# A helical minibinder on the surface of CheD

The starting design was a 65-residue minibinder that lay with its second and third helices against the target, the probable chemoreceptor glutamine deamidase CheD from bacteria.

Target sequence: MTQIVVQVSDARASADKSAAIVTYSLGSCIGAALYDPVAAVGGMLHHQLPSGSLDPEKASRNPCMFADTGLAYVLAEMERLGANRRRIRVRLAGGAAMLDASTSFAIGKRNHAAIRKALFQHGLFVDAEEVGGSVPRTMTLQIANGEVSIRTRGESHGI

Starting binder sequence: GAEELLRIMVAVYERYRDRVDPDDADWMRRYVRHMRRAIRHGDDPEFIRDIFQKFMQFFRRVMAQ

The binder's Trp27, Arg30, Tyr31, His34, Phe47, Ile51 and Lys54 gathered around a pair of target rings, Phe120 on a helix and Phe125 in the following loop. Alongside, binder Arg30, Arg33 and Arg37 made polar contacts with the target stretch from Val126 to Glu129, while binder His41 and Asp43 met target Arg116.

All structures and outcomes here came from computational prediction, and no binding was measured. Each trial was compared with the working design, the best one up to that point.

## The middle of helix 2 and the facing side of helix 3

Trial 1 combined His34Arg, Arg37Met and Ala38Pro. In the binder, His34 had touched both target phenylalanines, and Ala38 had grazed Arg116. Arg37 had lain against target Arg116, Val126 and Glu129, with a hydrogen bond to the Val126 backbone and a salt bridge to Glu129. The predicted verdict was strongly destabilizing for binding, and no reliable pose emerged. Methionine cannot replace arginine's polar bonds and proline disrupts helices, so either could have contributed.

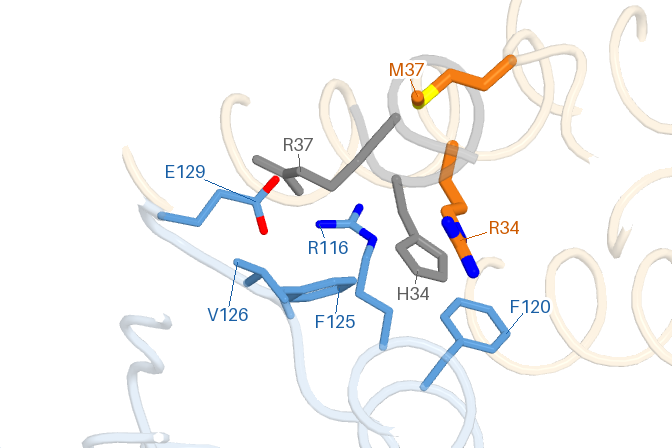
His34Arg and Arg37Met near target Arg116, Phe120, Phe125 and Glu129, with old side chains gray, new ones orange and target residues blue. Each close-up shows one of several predicted models, with close polar atoms joined by dashes; the description keeps to bonds found in a majority of the models.

Trial 2 made Asp50Glu in helix 3, where the aspartate had only brushed target Phe120. When this went into the binder, predicted affinity held about level. The longer glutamate rested on Phe120 and hydrogen-bonded to target Gln121, but these contacts brought no clear benefit, and the mutation was not kept.

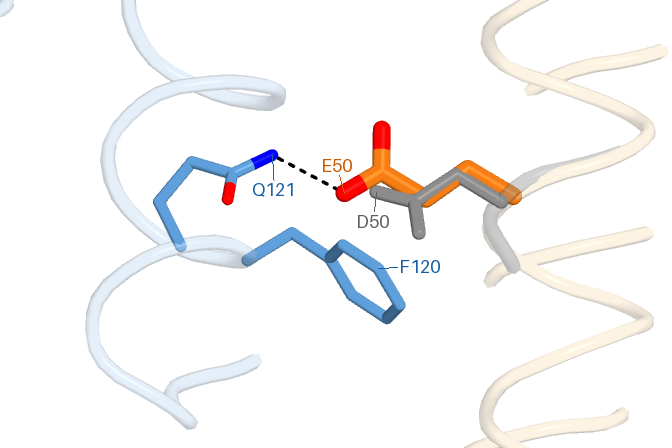
Asp50Glu with target Phe120 and Gln121.

Trial 3 returned to the residues facing the target's phenylalanines, Val126 and Arg116, with His34Phe, Arg37Lys and Ala38Ile. With these introduced, predicted affinity fell. The binder shifted: Phe34 touched only Phe125, Lys37 bonded to the Asp127 backbone, and Ile38 grazed Arg116. Binder Tyr31 left Phe120, and His41 left target His112 and Arg116. Binder Asp24 and Asp26 gained salt bridges to target Arg86 and Arg89, while Arg30 approached the like-charged Arg89. The new bridges apparently did not repay the lost packing.

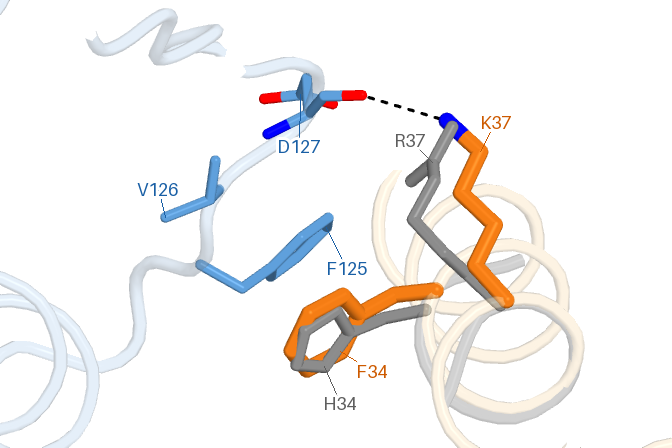
Arg37Lys and His34Phe with target Phe125, Val126 and Asp127, the old binder laid onto the new pose.

## The end of helix 2

Trial 4 made Arg40Lys, at a residue in marginal contact with target Glu129. The modelled outcome left the complex about as stable as before. The lysine found no lasting partner, suggesting that the arginine had contributed little, and it was not adopted.

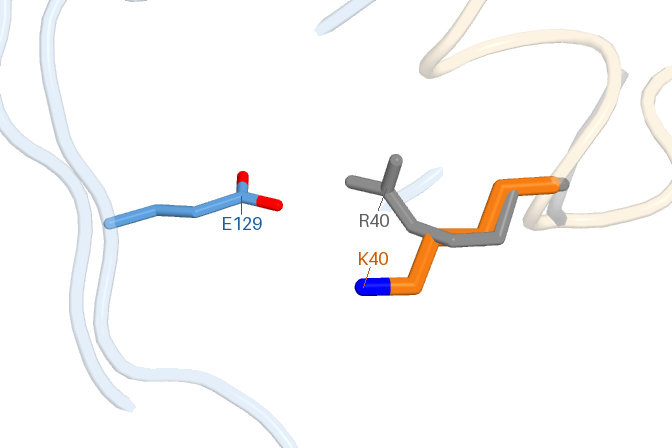
Arg40Lys with target Glu129.

Trial 5 made His41Asp, replacing a ring that had rested on target His112 and Arg116. Compared with the working design, it was predicted to reduce affinity sharply, and the binder had no dependable placement. Aspartate might seem a natural partner for Arg116, but it probably lacked the surface to cover this patch and put negative charge near target Glu129.

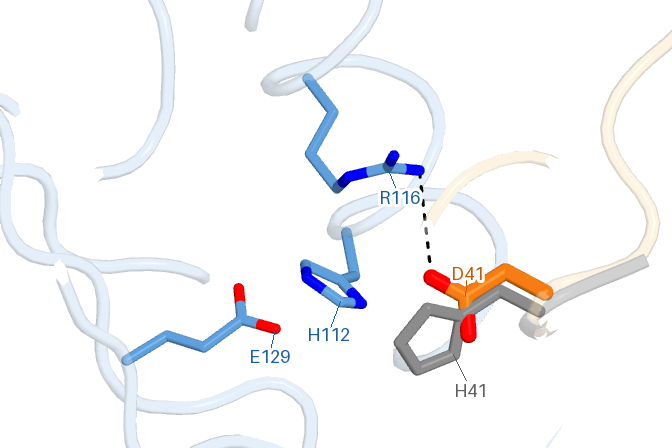
His41Asp with target His112, Arg116 and Glu129.

## Around the target's phenylalanines

Trial 6 combined Arg30Ile, Arg37Ala and Ala38Arg. Binder Arg30 had lain on target Phe125 and paired with Asp127, Arg37 had held Val126 and Glu129, and Ala38 had sat near Arg116. The computed verdict was heavily destabilizing, with no trustworthy pose. Removing the partners of both target acids was a plausible cause, as was putting a long cation beside Arg116.

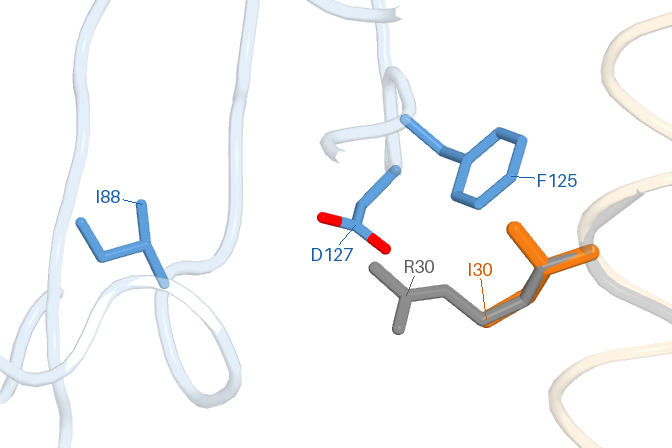
Arg30Ile with target Ile88, Phe125 and Asp127, the variant laid onto the earlier pose.

Trial 7 brought together Tyr31Phe, Arg37Gln and Ile51Leu. Binder Tyr31 had spanned both phenylalanines, Arg37 had bridged to Glu129, and Ile51 had touched Phe120. When these went in, expected affinity dropped steeply, and the prediction settled on no convincing complex. Glutamine's missing charge was a likely factor, though the more conservative swaps were not tested separately.

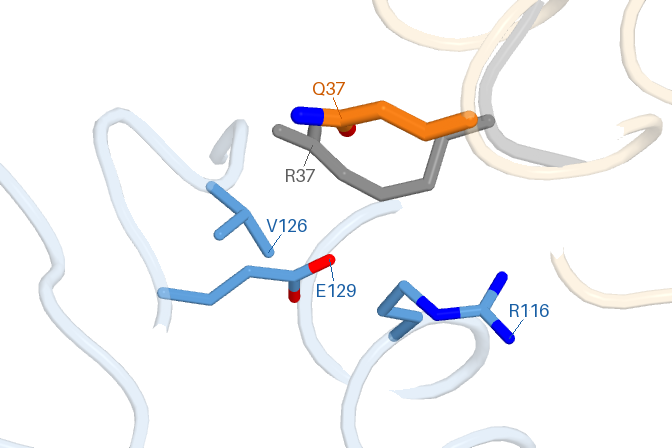
Arg37Gln with target Arg116, Val126 and Glu129.

Trial 8 made Lys54Gln, where the lysine had lain against target Phe120. With glutamine introduced, predicted affinity declined. The new side chain still touched Phe120, so the contacts did not explain the loss. A cation may simply suit that ring better.

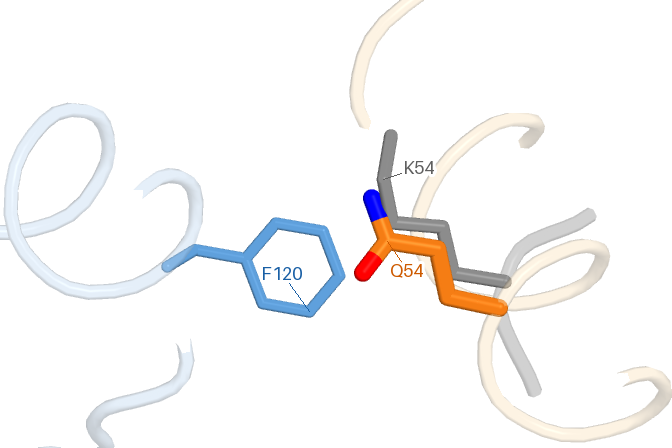
Lys54Gln with target Phe120.

Trial 9 combined Arg30Trp, Tyr31Ile and Asp43Leu. The old residues had supplied, respectively, a salt bridge to target Asp127 with packing on Phe125, cover for both phenylalanines, and a salt bridge to Arg116. The modelled outcome was a greatly destabilized complex without a well-defined pose. Greasier side chains seemed a poor exchange for charge pairing and an aromatic fit.

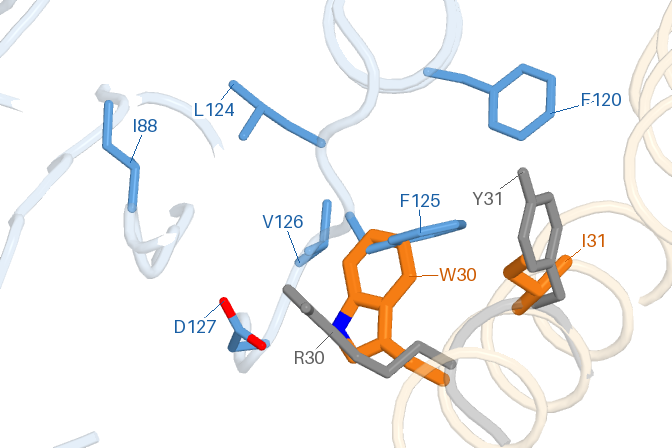
Arg30Trp and Tyr31Ile with target Phe120, Phe125 and Asp127, the variant laid onto the earlier pose.

Trial 10 made Tyr31Arg, Arg37Glu and Arg40Ser, changing the ring over the phenylalanines, the partner of target Glu129 and an arginine that scarcely reached that acid. Relative to the working design, the set was predicted to weaken binding severely. No credible pose remained. Glu37 could have repelled Glu129, and Arg31 would have brought charge to a nonpolar patch.

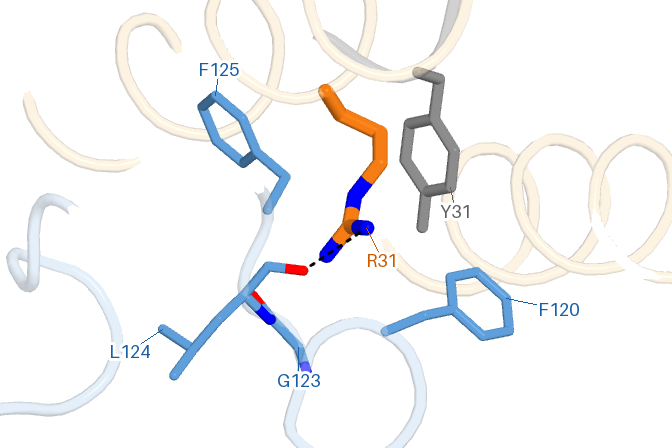
Tyr31Arg with target Phe120, Gly123, Leu124 and Phe125.

## Along the target helix

Trial 11 made Phe47Trp, enlarging a ring that had sat on target Lys117 and Phe120. The predicted verdict was destabilizing. Tryptophan touched Arg116 and Lys117 but no longer Phe120, and binder Arg30 came close to target Arg89, another cation. The larger ring probably fitted less well, giving up a useful aromatic contact.

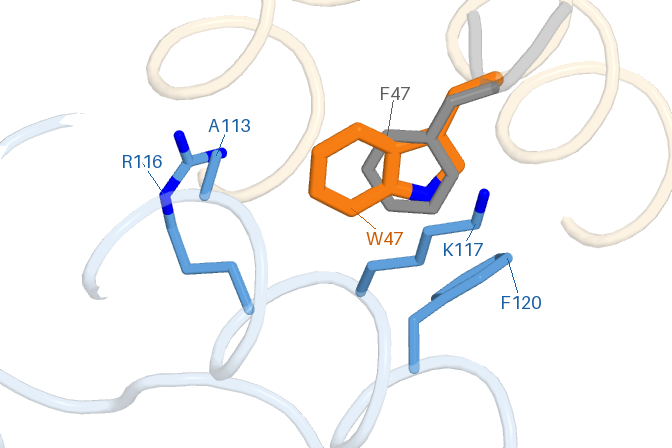
Phe47Trp with target Ala113, Arg116, Lys117 and Phe120.

Trial 12 made Ala38Tyr, where the methyl group had just reached target Arg116. When tyrosine went in, computed affinity fell a long way, and the binder could not be placed reliably. Alanine's slight contact had probably marked a tight space, a reading consistent with the shifted pose in the trial containing Ile38.

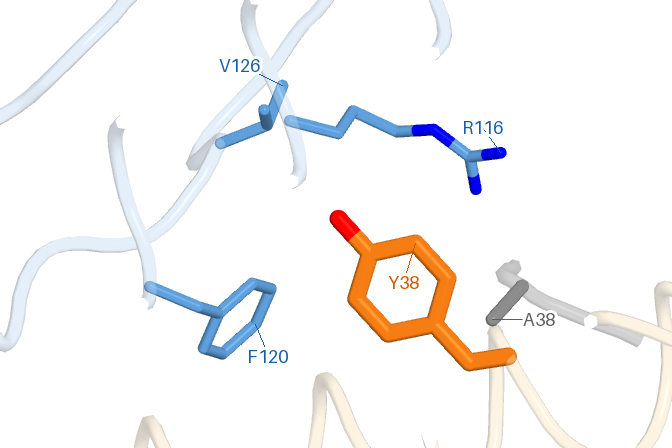
Ala38Tyr with target Arg116, Phe120 and Val126.

Trial 13 made Asp43His in the binder loop, whose aspartate had formed a salt bridge with target Arg116. With histidine introduced, predicted affinity plunged and the pose became uncertain. Histidine offers arginine no negative charge, so the bridge was probably an anchor, although aspartate may also have shaped the loop.

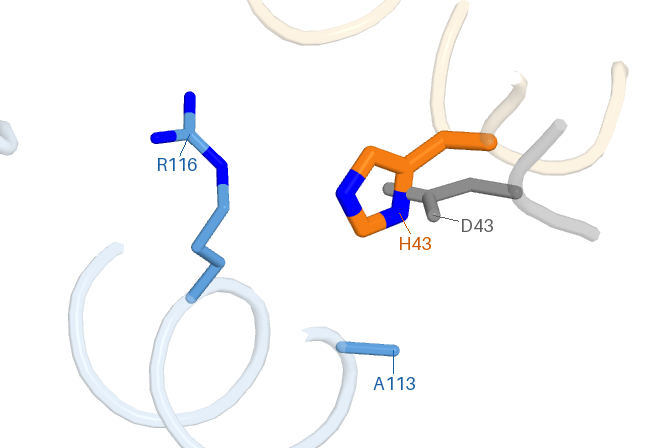
Asp43His with target Ala113 and Arg116.

Trial 14 combined Arg30Leu, Arg37His and Phe47Asp. The arginines had paired with target Asp127 and Glu129, and the phenylalanine had covered Lys117 and Phe120. The computed outcome was a far less stable complex, with no secure pose. Losing charge pairs and nonpolar packing together likely accounted for it, in unknown shares.

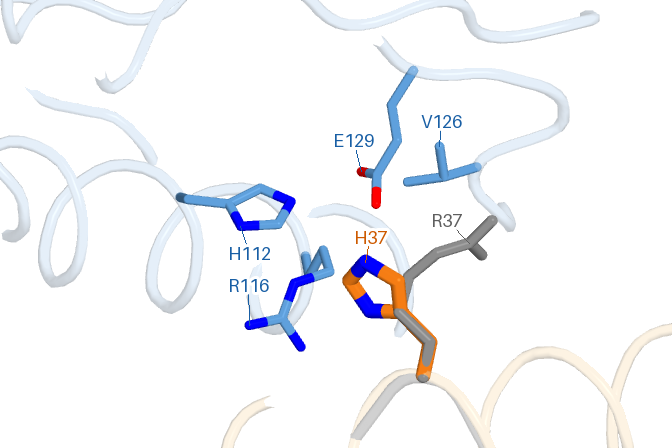
Arg37His with target His112, Arg116, Val126 and Glu129, the variant laid onto the earlier pose.

## The ring positions of helix 2

Trial 15 combined Tyr16Trp, His41Tyr and Asp50Glu. Binder Tyr16, in helix 1, had made no regular target contact, His41 had rested on His112 and Arg116, and Asp50 had brushed Phe120. Compared with the working design, the set was predicted to enhance affinity, and all three mutations were carried forward.

Tyr41 kept the histidine's packing and added a hydrogen bond to target Glu129. Glu50 again reached Phe120 and Gln121, while Trp16 stayed clear of the target. Binder Arg37 lost its packing on Arg116 and Glu129, and Arg30 neared target Arg89. Since Asp50Glu alone had been neutral, Tyr41 was a plausible source of the gain, but it was never isolated from the other mutations.

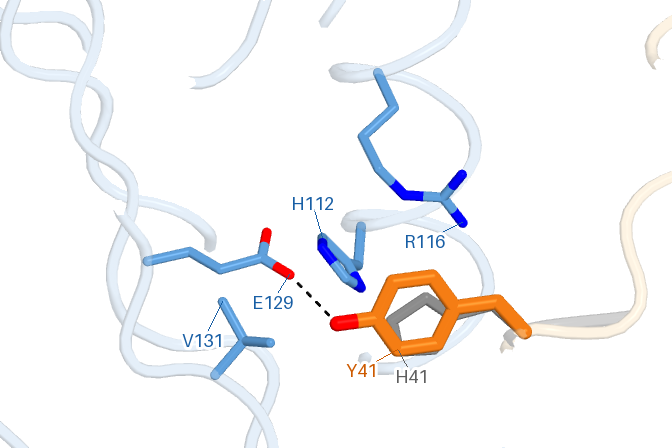
His41Tyr with target His112, Arg116, Glu129 and Val131.

Trial 16 made Tyr31Lys in the new working design, replacing the ring that lay across target Phe120 and Phe125. The predicted verdict was strongly destabilizing, and no firm pose was found. A flexible, charged chain was probably a poor substitute for a broad aromatic face.

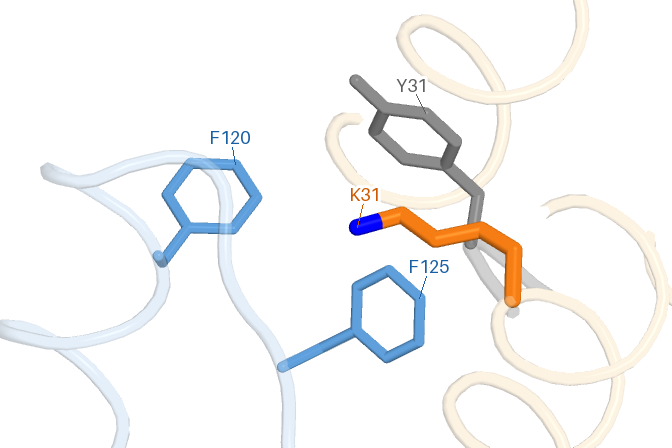
Tyr31Lys with target Phe120 and Phe125.

Trial 17 made His34Thr, at another ring that had touched both phenylalanines. When threonine went into the binder, predicted affinity rose greatly, and the mutation was kept. Thr34 touched only Phe120, so added contact did not explain the gain. A compact residue may have let the helix seat more comfortably, which would fit the poorer results of the combinations carrying arginine or phenylalanine here.

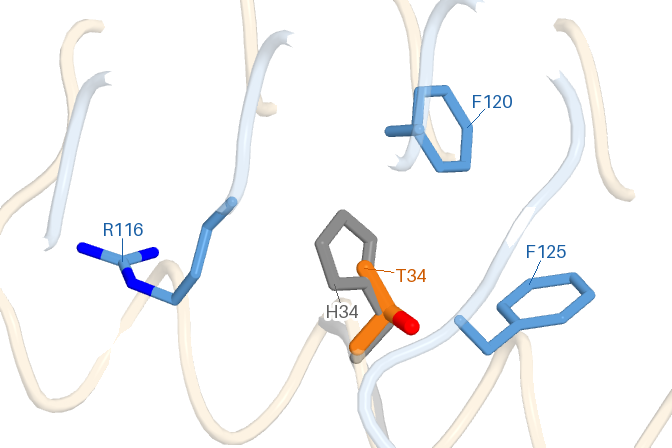
His34Thr with target Arg116, Phe120 and Phe125.

## What CheD wants from a binder

The best design carried Tyr16Trp, His34Thr, His41Tyr and Asp50Glu, and was predicted to bind far better than the start, with a confidently modelled interface. In it, binder Arg37 again packed on Glu129, and Glu50 touched Phe120 without the hydrogen bond to Gln121.

Final binder sequence: GAEELLRIMVAVYERWRDRVDPDDADWMRRYVRTMRRAIRYGDDPEFIREIFQKFMQFFRRVMAQ

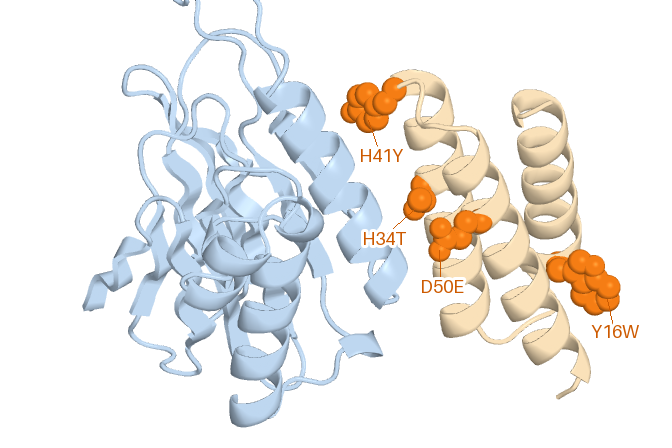
The final complex, target pale blue and binder pale orange, with side chains that differ from the start as orange spheres.

The predictions favored close cover of target Phe120 and Phe125, with binder Tyr31 across both, Phe47 and Lys54 against Phe120, and a compact threonine at 34. Binder Trp27 and Ile51 added packing, and Arg33 bonded to the target backbone, though their individual worth was not tested.

Around that patch, the predictions favored complementary charges: binder Asp43 for target Arg116, and arginines at 30 and 37 for target Asp127 and Glu129. Every variant lacking either arginine fared worse, although always alongside other mutations. Position 41 suited a ring able to lie on target His112 and Arg116, with tyrosine also reaching Glu129. Positions 40 and 50 tolerated conservative changes.

The predictions argued against bulk at 38, tryptophan at 47, lysine at 31, aspartate at 41, glutamine at 54 and loss of the acid at 43. On this surface, they favored side chains of fitting size and charge over those that merely added contact.